# Nanobody variants against UPF0282 protein Pars_1056

The target is UPF0282 protein Pars_1056 from Pyrobaculum arsenaticum.

Target sequence: MEILPVGEESLGVRSMCLYVETRDVRILFDAGVSLAPRRFGLPPHPRELERARSVRGEIVRLAQQADIITVSHYHRDHFTPWYPSVYMATDGETYKKVYGGKKVLMKSPADLNWSQRRRHYGLAKALQEAGAKAVYADGGEWRIGGTVIRASPPLWHGPAGSKTGRVIAFAVSDGEERLVFVPDVEGPVEPEPVAFLEEVKPTVVVVGGPPTYLGWELERALQRLTEIIDIGPHTLVLAHHLLRDLAWREKIEAVLQRAEKRGVRVATYAGLLGRKDELLEAMRRDLYAAEPAAAQPAEEGIDEGD

Starting nanobody (VHH) sequence: QVQLVESGGALVQPGGSLRLSCAASGFTFSEYGMRWYRQAPGKEREWVAGISHGGNYTSYARSVKGRFTISRDDARNTVYLQMNSLKPEDTAVYYCAAYYFYVSGKYYDYWGQGTQVTVSS

Modelled complex:
């Protein structure tokens, strides 16, 4: 099993895009990238815009090699939109390059709020126009040669009852490795993501960590991360929301110590690539203080929750 | 009273090296990002290099990248510009500037009076 990190906050953008290749199948998880339209009262810095374009180029390149593309939920950083966007680095044709002729495993529209229904409707129409073969994946299983792909039932995006809604996770087994991609569970906080991981018994976990930058209570998320470590993966990838905070390591120090004691490698996407974390959104004030911004195109797209 | 005082400007031959210094006083230097600008005769002032507070981020204009290095010494309230492989096109008055960005996105800036760098054979 080959694992290639594509986009994440440690790589300078909002994303969880991950490319996984087995002997039998090539999977691109959540082909999305975005930038926060406002952080610290500031729009994206030119360095962030350049990074988003670079990551989008890689998403397009890898999507063309992929057999299957996933959509875990209907947030901007988890899919490619059908419209041009500066902050998502798309033109009106990008979605065809990503989804054209592909099998797409996507979360069902059940229990979506109004804005998520609109995005689901728009994406479903765009996928049809691109000639993609979209399937609602919730709770499903697919066997491709010696590779098994499973989708979880819907999981809470953070605490139960949250307005952010639900996501699906994906497990991939090739007989040697078992990888689970668990996006946007914000820790997790609820027990159901851990129960899914316990059922799969993964060797690699890629999980959306807690949003440490929001100043929320972390106790439940830290407990869940300890439970995940105790399942015994050889690698735990902590991704996404927690990497919007320069102080994330300090805020989860107990989890890092537990992982070290248990021989579990903890990494970011940048760490998997042997690179330093480049937390550009968290550094936005630093970027502006050192480097003047050129005039930027205005973007008034729908901003998902922040 | 805020002051930024540049020094180290000189006449040098092409291919030479020079180090500019900017001594700061009258504000909490460690909280400010520091930048170098330059202005050649008859041209608009242009950004050359910058360094964030704490030195966590540095950046350079394309025309100087790989040749110039910005650094800071917060104990001495001083920012430096090491200029290597100097070209006639680098001839300008070099200005030090300090920037502070609030959470709101507003900022304040302070400027020095400049130091002349001349690159000529």
């Amino acid at each position: 099993m080959e694992i290639l990190p594509v986009g994440e906050e440690s790589l300078g953008v909002r994303s969880m895009c991950l490319y996984v290749e087995t002997r039998d199948v090539r999977i691109l998880f959540d082909a999305g990238v975005s930038l926060a339209p406002r952080r610290f009262g500031l729009p994206p810095h030119p360095r962030e815009l350049e990074r988003a374009r670079s990551v989008r180029g890689e998403i397009v390149r890898l999507a063309q090699q992929a057999d299957i593309i996933t959509v875990s939920h209907y947030h901007r950083d988890h899919f490619t939109p059908w419209y041009p966007s500066v902050y998502m680095a798309t033109d009106g044709e990008t979605y065809k390059k990503v989804y054209g002729g592909k099998k797409v495993l996507m979360k069902s529209p059940a229990d979506l709020n109004w804005s998520q229904r609109r995005r689901h409707y728009g994406l479903a129409k765009a996928l049809q126009e691109a000639g993609a073969k979209a399937v609602y994946a919730d709770g499903g299983e697919w066997r491709i040669g010696g590779t098994v792909i499973r989708a979880s039932p819907p999981l809470w995006h953070g605490p139960a009852g949250s307005k952010t809604g639900r996501v699906i996770a994906f497990a991939v087994s090739d007989g040697e490795e078992r990888l689970v991609f668990v996006p946007d569970v914000e820790g997790p906080v609820e027990p159901e993501p851990v129960a899914f991981l316990e059922e799969v018994k993964p060797t690699v976990v890629v999980v959306g960590g807690p949003p440490t930058y929001l100043g929320w209570e972390l106790e439940r998320a830290l407990q869940r991360l300890t439970e995940i470590i105790d399942i015994g993966p050889h690698t735990l990838v902590l991704a996404h929301h927690l990497l919007r905070d320069l102080a994330w390591r300090e805020k989860i120090e107990a989890v890092l110590q537990r992982a070290e004691k248990r021989g579990v490698r903890v990494a970011t996407y940048a760490g998997l690539l042997g690179r330093k974390d480049e937390l550009l959104e968290a550094m936005r004030r630093d970027l502006y203080a050192a480097e003047p911004a050129a005039a930027q195109p205005a973007e008034e797209g729908i901003d998902e929750g922040d | 009273q805020v002051q930024l005082v540049e020094s180290g400007g000189a006449l040098v031959q092409p291919g030479g090296s020079l180090r500019l210094s900017c001594a700061a006083s009258g504000f909490t230097f460690s909280e400010y990002g520091m930048r170098w600008y330059r202005q050649a005769p008859g041209k608009e002032r242009e950004w050359v290099a910058g360094i964030s507070h704490g030195g966590n981020y540095t950046s350079y204009a394309r025309s100087v990248k790989g040749r110039f290095t910005i650094s800071r010494d917060d104990a001495r309230n001083t920012v430096y510009l090491q200029m290597n492989s100097l070209k006639p096109e680098d001839t300008a008055v070099y200005y030090c500037a300090a920037y502070y960005f609030y959470v709101s996105g507003k900022y304040y800036d302070y400027w020095g009076q400049g130091t002349q760098v001349t690159v000529s054979s």

Every structure and binding effect described here is a computational prediction, not a measurement.

## CDR2 and the target's D286 to E291 stretch

What happens with S52R in the binder's CDR2, numbering residues sequentially along each chain?

Result: The variant is predicted to bind far worse than the starting design. The binder's small S52 rests against the target's D286, whereas with R52 the model cannot place the nanobody reliably. Arginine beside aspartate might seem attractive, but there is probably too little room for it. The starting design remains the reference, the best design so far, on which each step is built.

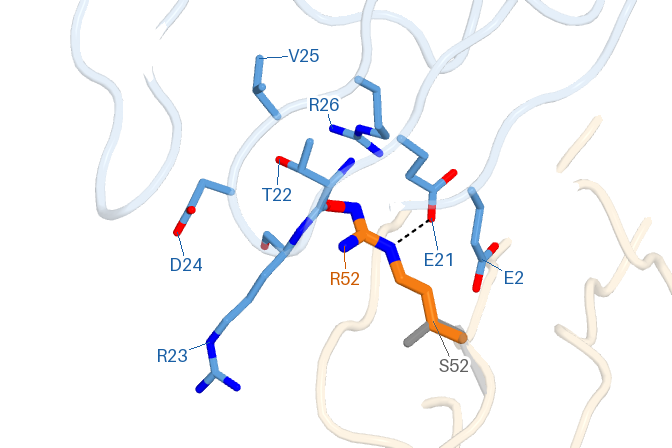
S52R, with the old side chain in gray, the new one in orange and target residues, including E2, E21, R23 and D24, in blue. Here and below, any dashes link polar atoms that lie close in one sampled model; a bond that most other predictions lack is treated as absent in the text.

How does Y57W, an exchange of aromatic rings in CDR2, fare?

Result: It ranks far lower, and Y57 stays. The tyrosine lies against the target's M283, L287 and A290 and hydrogen bonds to E291. With tryptophan, no dependable binding arrangement emerges. Its larger ring and lack of a hydroxyl may keep it from combining packing and hydrogen bonding in the same way.

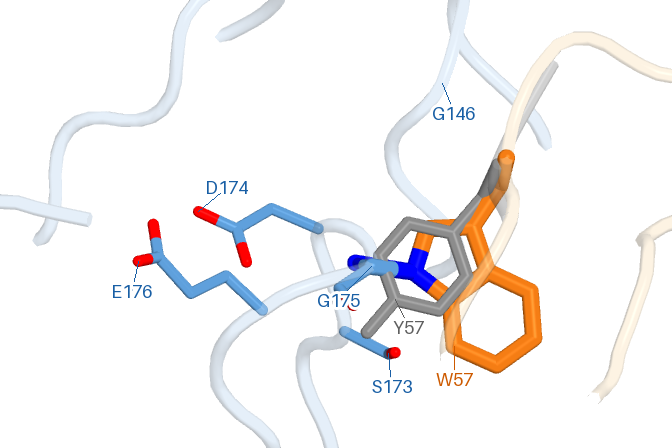
Y57W, shown with target residues G146 and S173 to E176.

What does I51F, also in CDR2, do?

Result: The change is computed to be unfavorable and is dropped. I51 only grazes the target's A290, and F51 does little more, brushing A289 and A290. Nearby, the binder's Y57 gains packing against the target's D286 but loses its hydrogen bond to E291. The larger residue may therefore act indirectly, by shifting the loop.

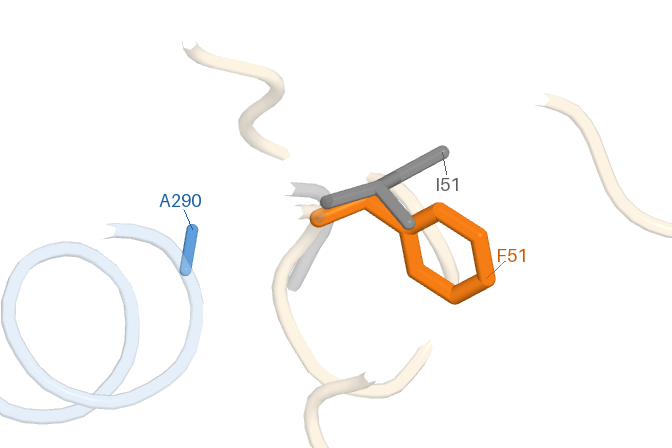
I51F, shown with the target's A290.

## CDR3 and position 56 of CDR2

What comes of making N56T in CDR2 and F101Y in CDR3 together?

Result: The pair is predicted to be beneficial, and this design becomes the reference. N56 lightly touches the target's M283, while T56 has no consistent contact in this variant. Y101 sits against the target's L42, Y288 and A289, just as F101 does, keeping an aromatic ring on a largely nonpolar patch. These contacts do not explain the gain, and neither change can be credited alone.

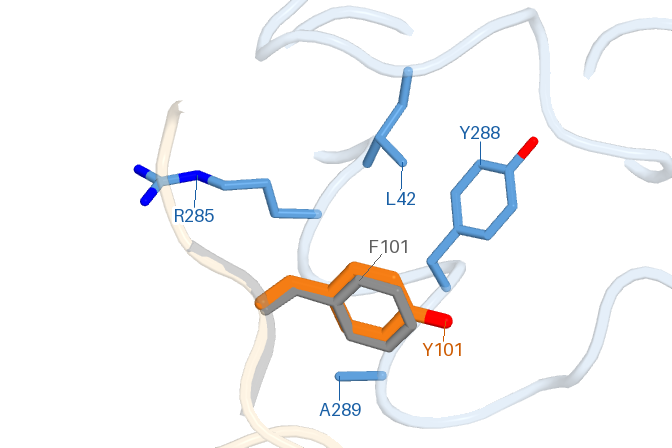
F101Y, shown with target residues L42, R285, Y288 and A289.

How does Y101I compare with this reference?

Result: By the model, the variant is far less likely to bind, so Y101 is kept. The tyrosine's packing on the target's L42, Y288 and A289 gives way to an uncertain placement of the whole binder. Since phenylalanine and tyrosine both fit here, the patch seems to need a broad ring, which the shorter, branched isoleucine cannot supply despite being hydrophobic.

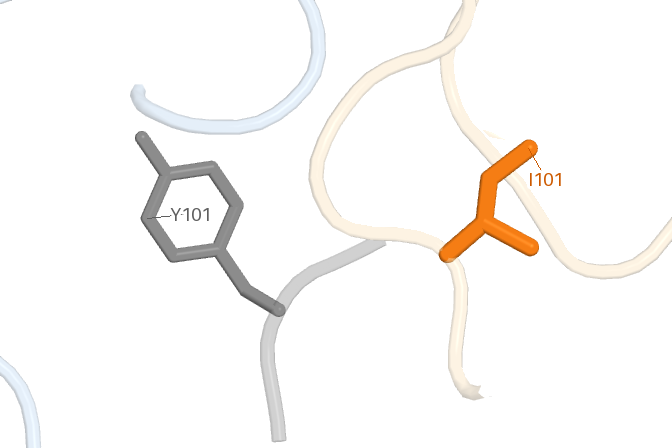
The binder's position 101 with the change Y101I.

Further along CDR3, what is the effect of V103M?

Result: This step ranks lower and is not carried forward. V103 skims the target's F40, G41 and R285, while M103 retains only a light touch on F40. The binder's H53 gains packing on the target's D286, apparently without compensating. A longer nonpolar side chain seems to find nothing more to hold at this edge.

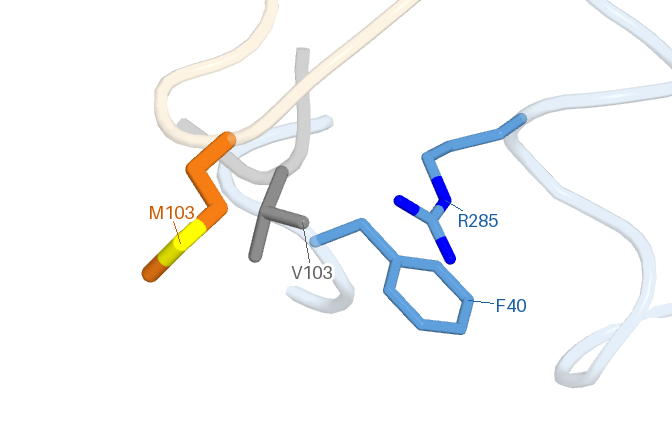
V103M, shown with target residues F40 and R285.

What about V103E at the same position?

Result: The design is predicted to bind better and becomes the reference. E103 makes the same glancing contacts as valine with the target's F40, G41 and R285. A negative charge near R285 may give an attraction that neither valine nor methionine offers. That is only an inference, since no salt bridge appears.

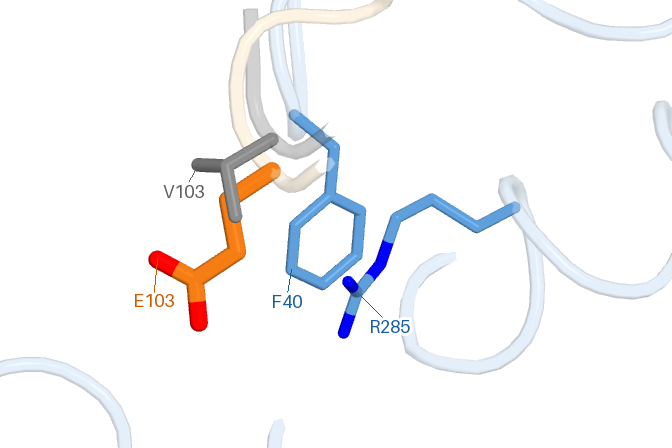
V103E, shown with target residues F40 and R285.

## Position 53, opposite the target's D286

Where does H53Y, in CDR2, rank?

Result: It probably ranks lower, and the reference stands. Y53 preserves histidine's hydrogen bond to the target's D286 and adds packing there, as does the binder's Y57. The binder's S104 also gains a backbone hydrogen bond with the target's G41. However, the binder's Y99 loses its packing on A289, and Y101 loses its packing on L42 and R285 of the target. Those losses in CDR3 may outweigh the gains.

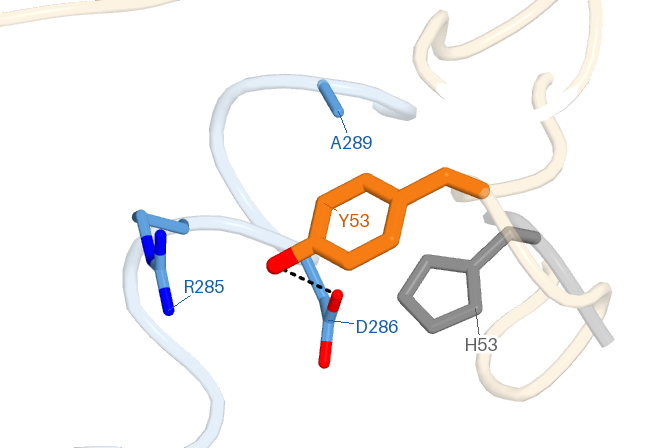
H53Y, shown with target residues R285, D286 and A289.

How does the model respond to H53Q?

Result: The change is predicted to be strongly deleterious and is set aside. H53 hydrogen bonds to the target's D286, but with Q53 the complex is too uncertain for contacts to be read. Glutamine can also donate hydrogen bonds, so that ability alone appears insufficient here.

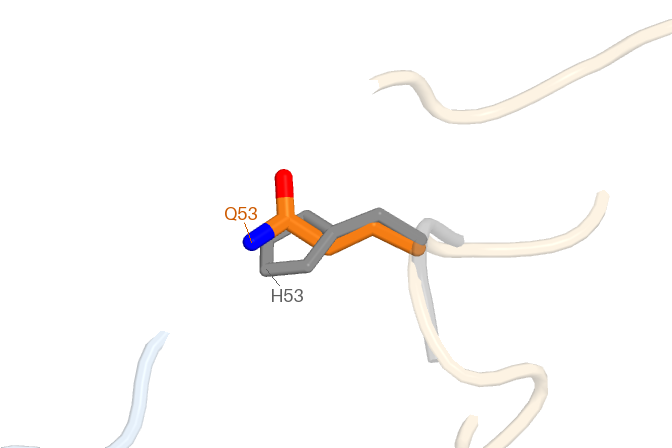
The binder's position 53 with the change H53Q.

What follows from H53R?

Result: This variant is more likely to bind, by the model, and takes over as the reference. In place of histidine's hydrogen bond, R53 forms a salt bridge with the target's D286 and packs against it. It also comes close to the target's positively charged R285, a cost that seems tolerable. Pairing with D286 plausibly explains the advantage, as tyrosine and glutamine are neutral and histidine is usually only partly charged.

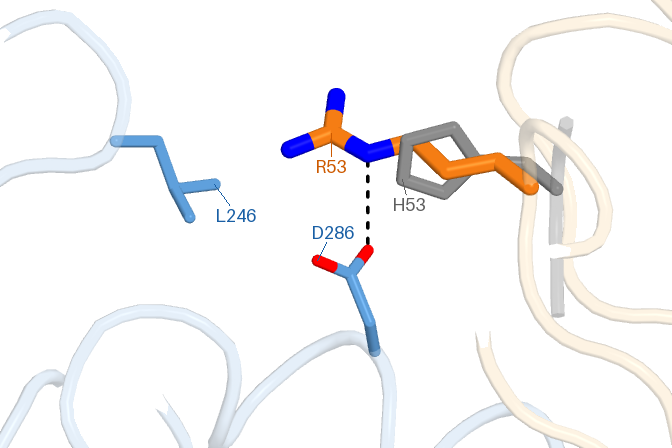
H53R, shown with target residues L246 and D286.

## The CDR3 edge

What does Y102N do to the design?

Result: It is computed to be favorable, and N102 joins the reference. Y102 has no lasting contact with the target, while N102 just reaches the target's F40 and R285. Such faint contacts hardly explain the gain. A smaller polar residue may suit the loop's shape better than a ring with no partner on the target.

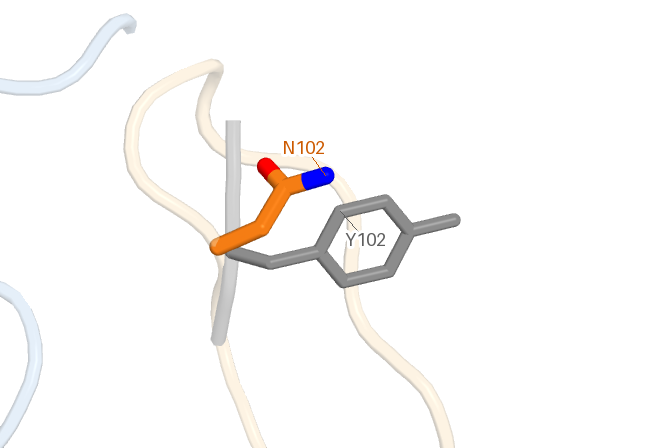
The binder's position 102 with the change Y102N.

## CDR1 and CDR2 around the target's A289 and A290

How does G50V, in CDR2, turn out?

Result: The variant ranks far lower, so G50 stays. The glycine lies just within reach of the target's A290, and with valine the model finds no convincing way to dock the binder. A branched side chain may crowd this close approach or distort the binder's backbone.

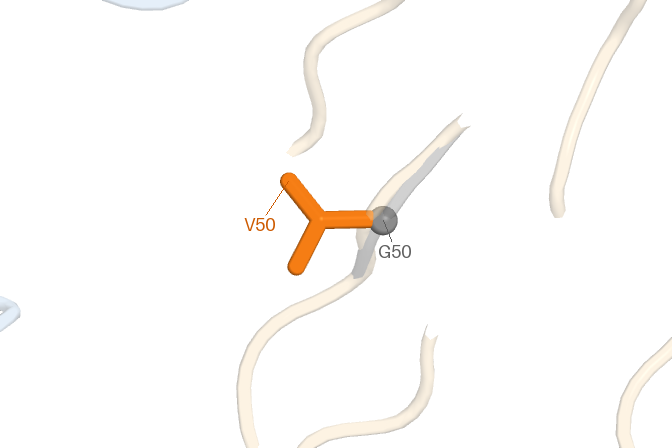
The binder's position 50 with the change G50V.

In CDR1, what is the effect of G33V?

Result: The design is predicted to bind far worse, and the reference is unchanged. G33 makes only slight contact with the target's A289, yet V33 leaves the binding arrangement unresolved. Glycine may be useful for the room it leaves or the backbone shapes it allows. A faint contact does not mean that a position is free to vary.

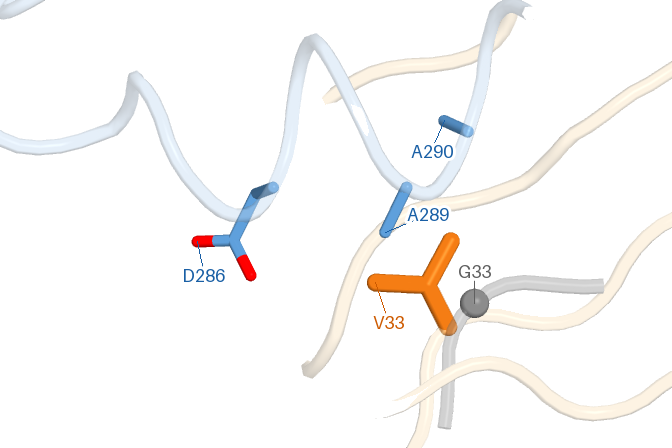
G33V, shown with target residues D286, A289 and A290.

What happens when T56D and Y57R are combined in CDR2?

Result: Together they are computed to be highly unfavorable, and neither is kept. In the reference, T56 brushes the target's M283, while Y57 rests on R47, L287 and A290 and hydrogen bonds to E291. The variant has no trustworthy placement. Loss of the tyrosine is a plausible cause, given the outcome of Y57W, but this step does not separate the two changes.

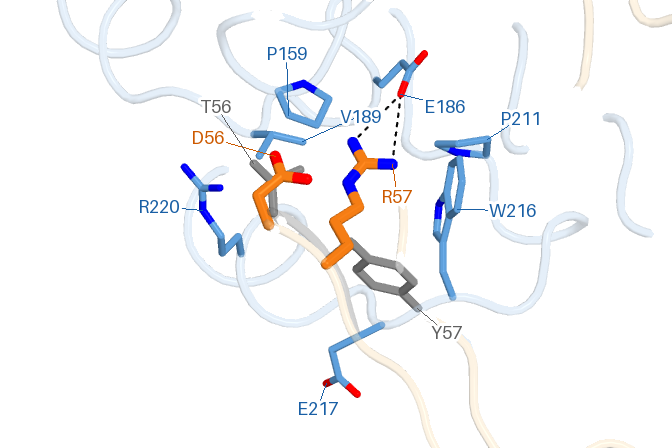
T56D and Y57R, shown with target residues including E186, W216, E217 and R220.

## The whole interface

The best design overall is the reference reached with Y102N. It carries H53R, N56T, F101Y, Y102N and V103E, and is predicted to bind far better than the start, with a confidently modelled interface.

Final sequence: QVQLVESGGALVQPGGSLRLSCAASGFTFSEYGMRWYRQAPGKEREWVAGISRGGTYTSYARSVKGRFTISRDDARNTVYLQMNSLKPEDTAVYYCAAYYYNESGKYYDYWGQGTQVTVSS

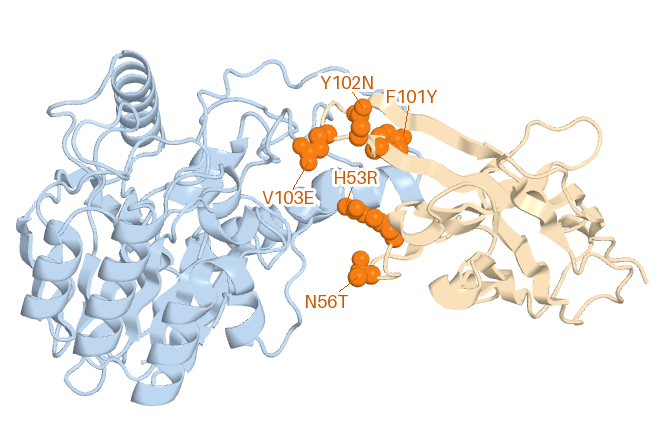
The final complex, with the target in pale blue, the binder in pale orange and the side chains that differ from the start as orange spheres.

The predictions favor a binder that holds the target's R285 to P292 stretch while reaching its F40 to L42 loop. The binder's R35 hydrogen bonds to the backbone of the target's Y288 and A289, framework residue W47 does so to the backbone of A290, and both pack against P292. The binder's S59 hydrogen bonds to E291, its Y99 rests on A289, and its G105 pairs backbone to backbone with F40. No step varies these binder positions, so their value is inferred from the structure alone.

Among the binder positions tested, the model prefers an aromatic ring at 101 for the patch around the target's L42 and Y288, tyrosine at 57 for packing and a hydrogen bond to E291, and arginine at 53 for a salt bridge with D286. At the CDR3 edge near the target's F40 and R285, it favors polar N102 and acidic E103.

The predictions argue against adding bulk at the binder's G33, G50, I51 and S52, and against tryptophan at 57, isoleucine at 101 and methionine at 103. At 53, they disfavor glutamine and probably tyrosine. Charge needs the right position too: the binder's residues 52 and 53 both meet the target's D286, yet arginine is predicted to help only at 53.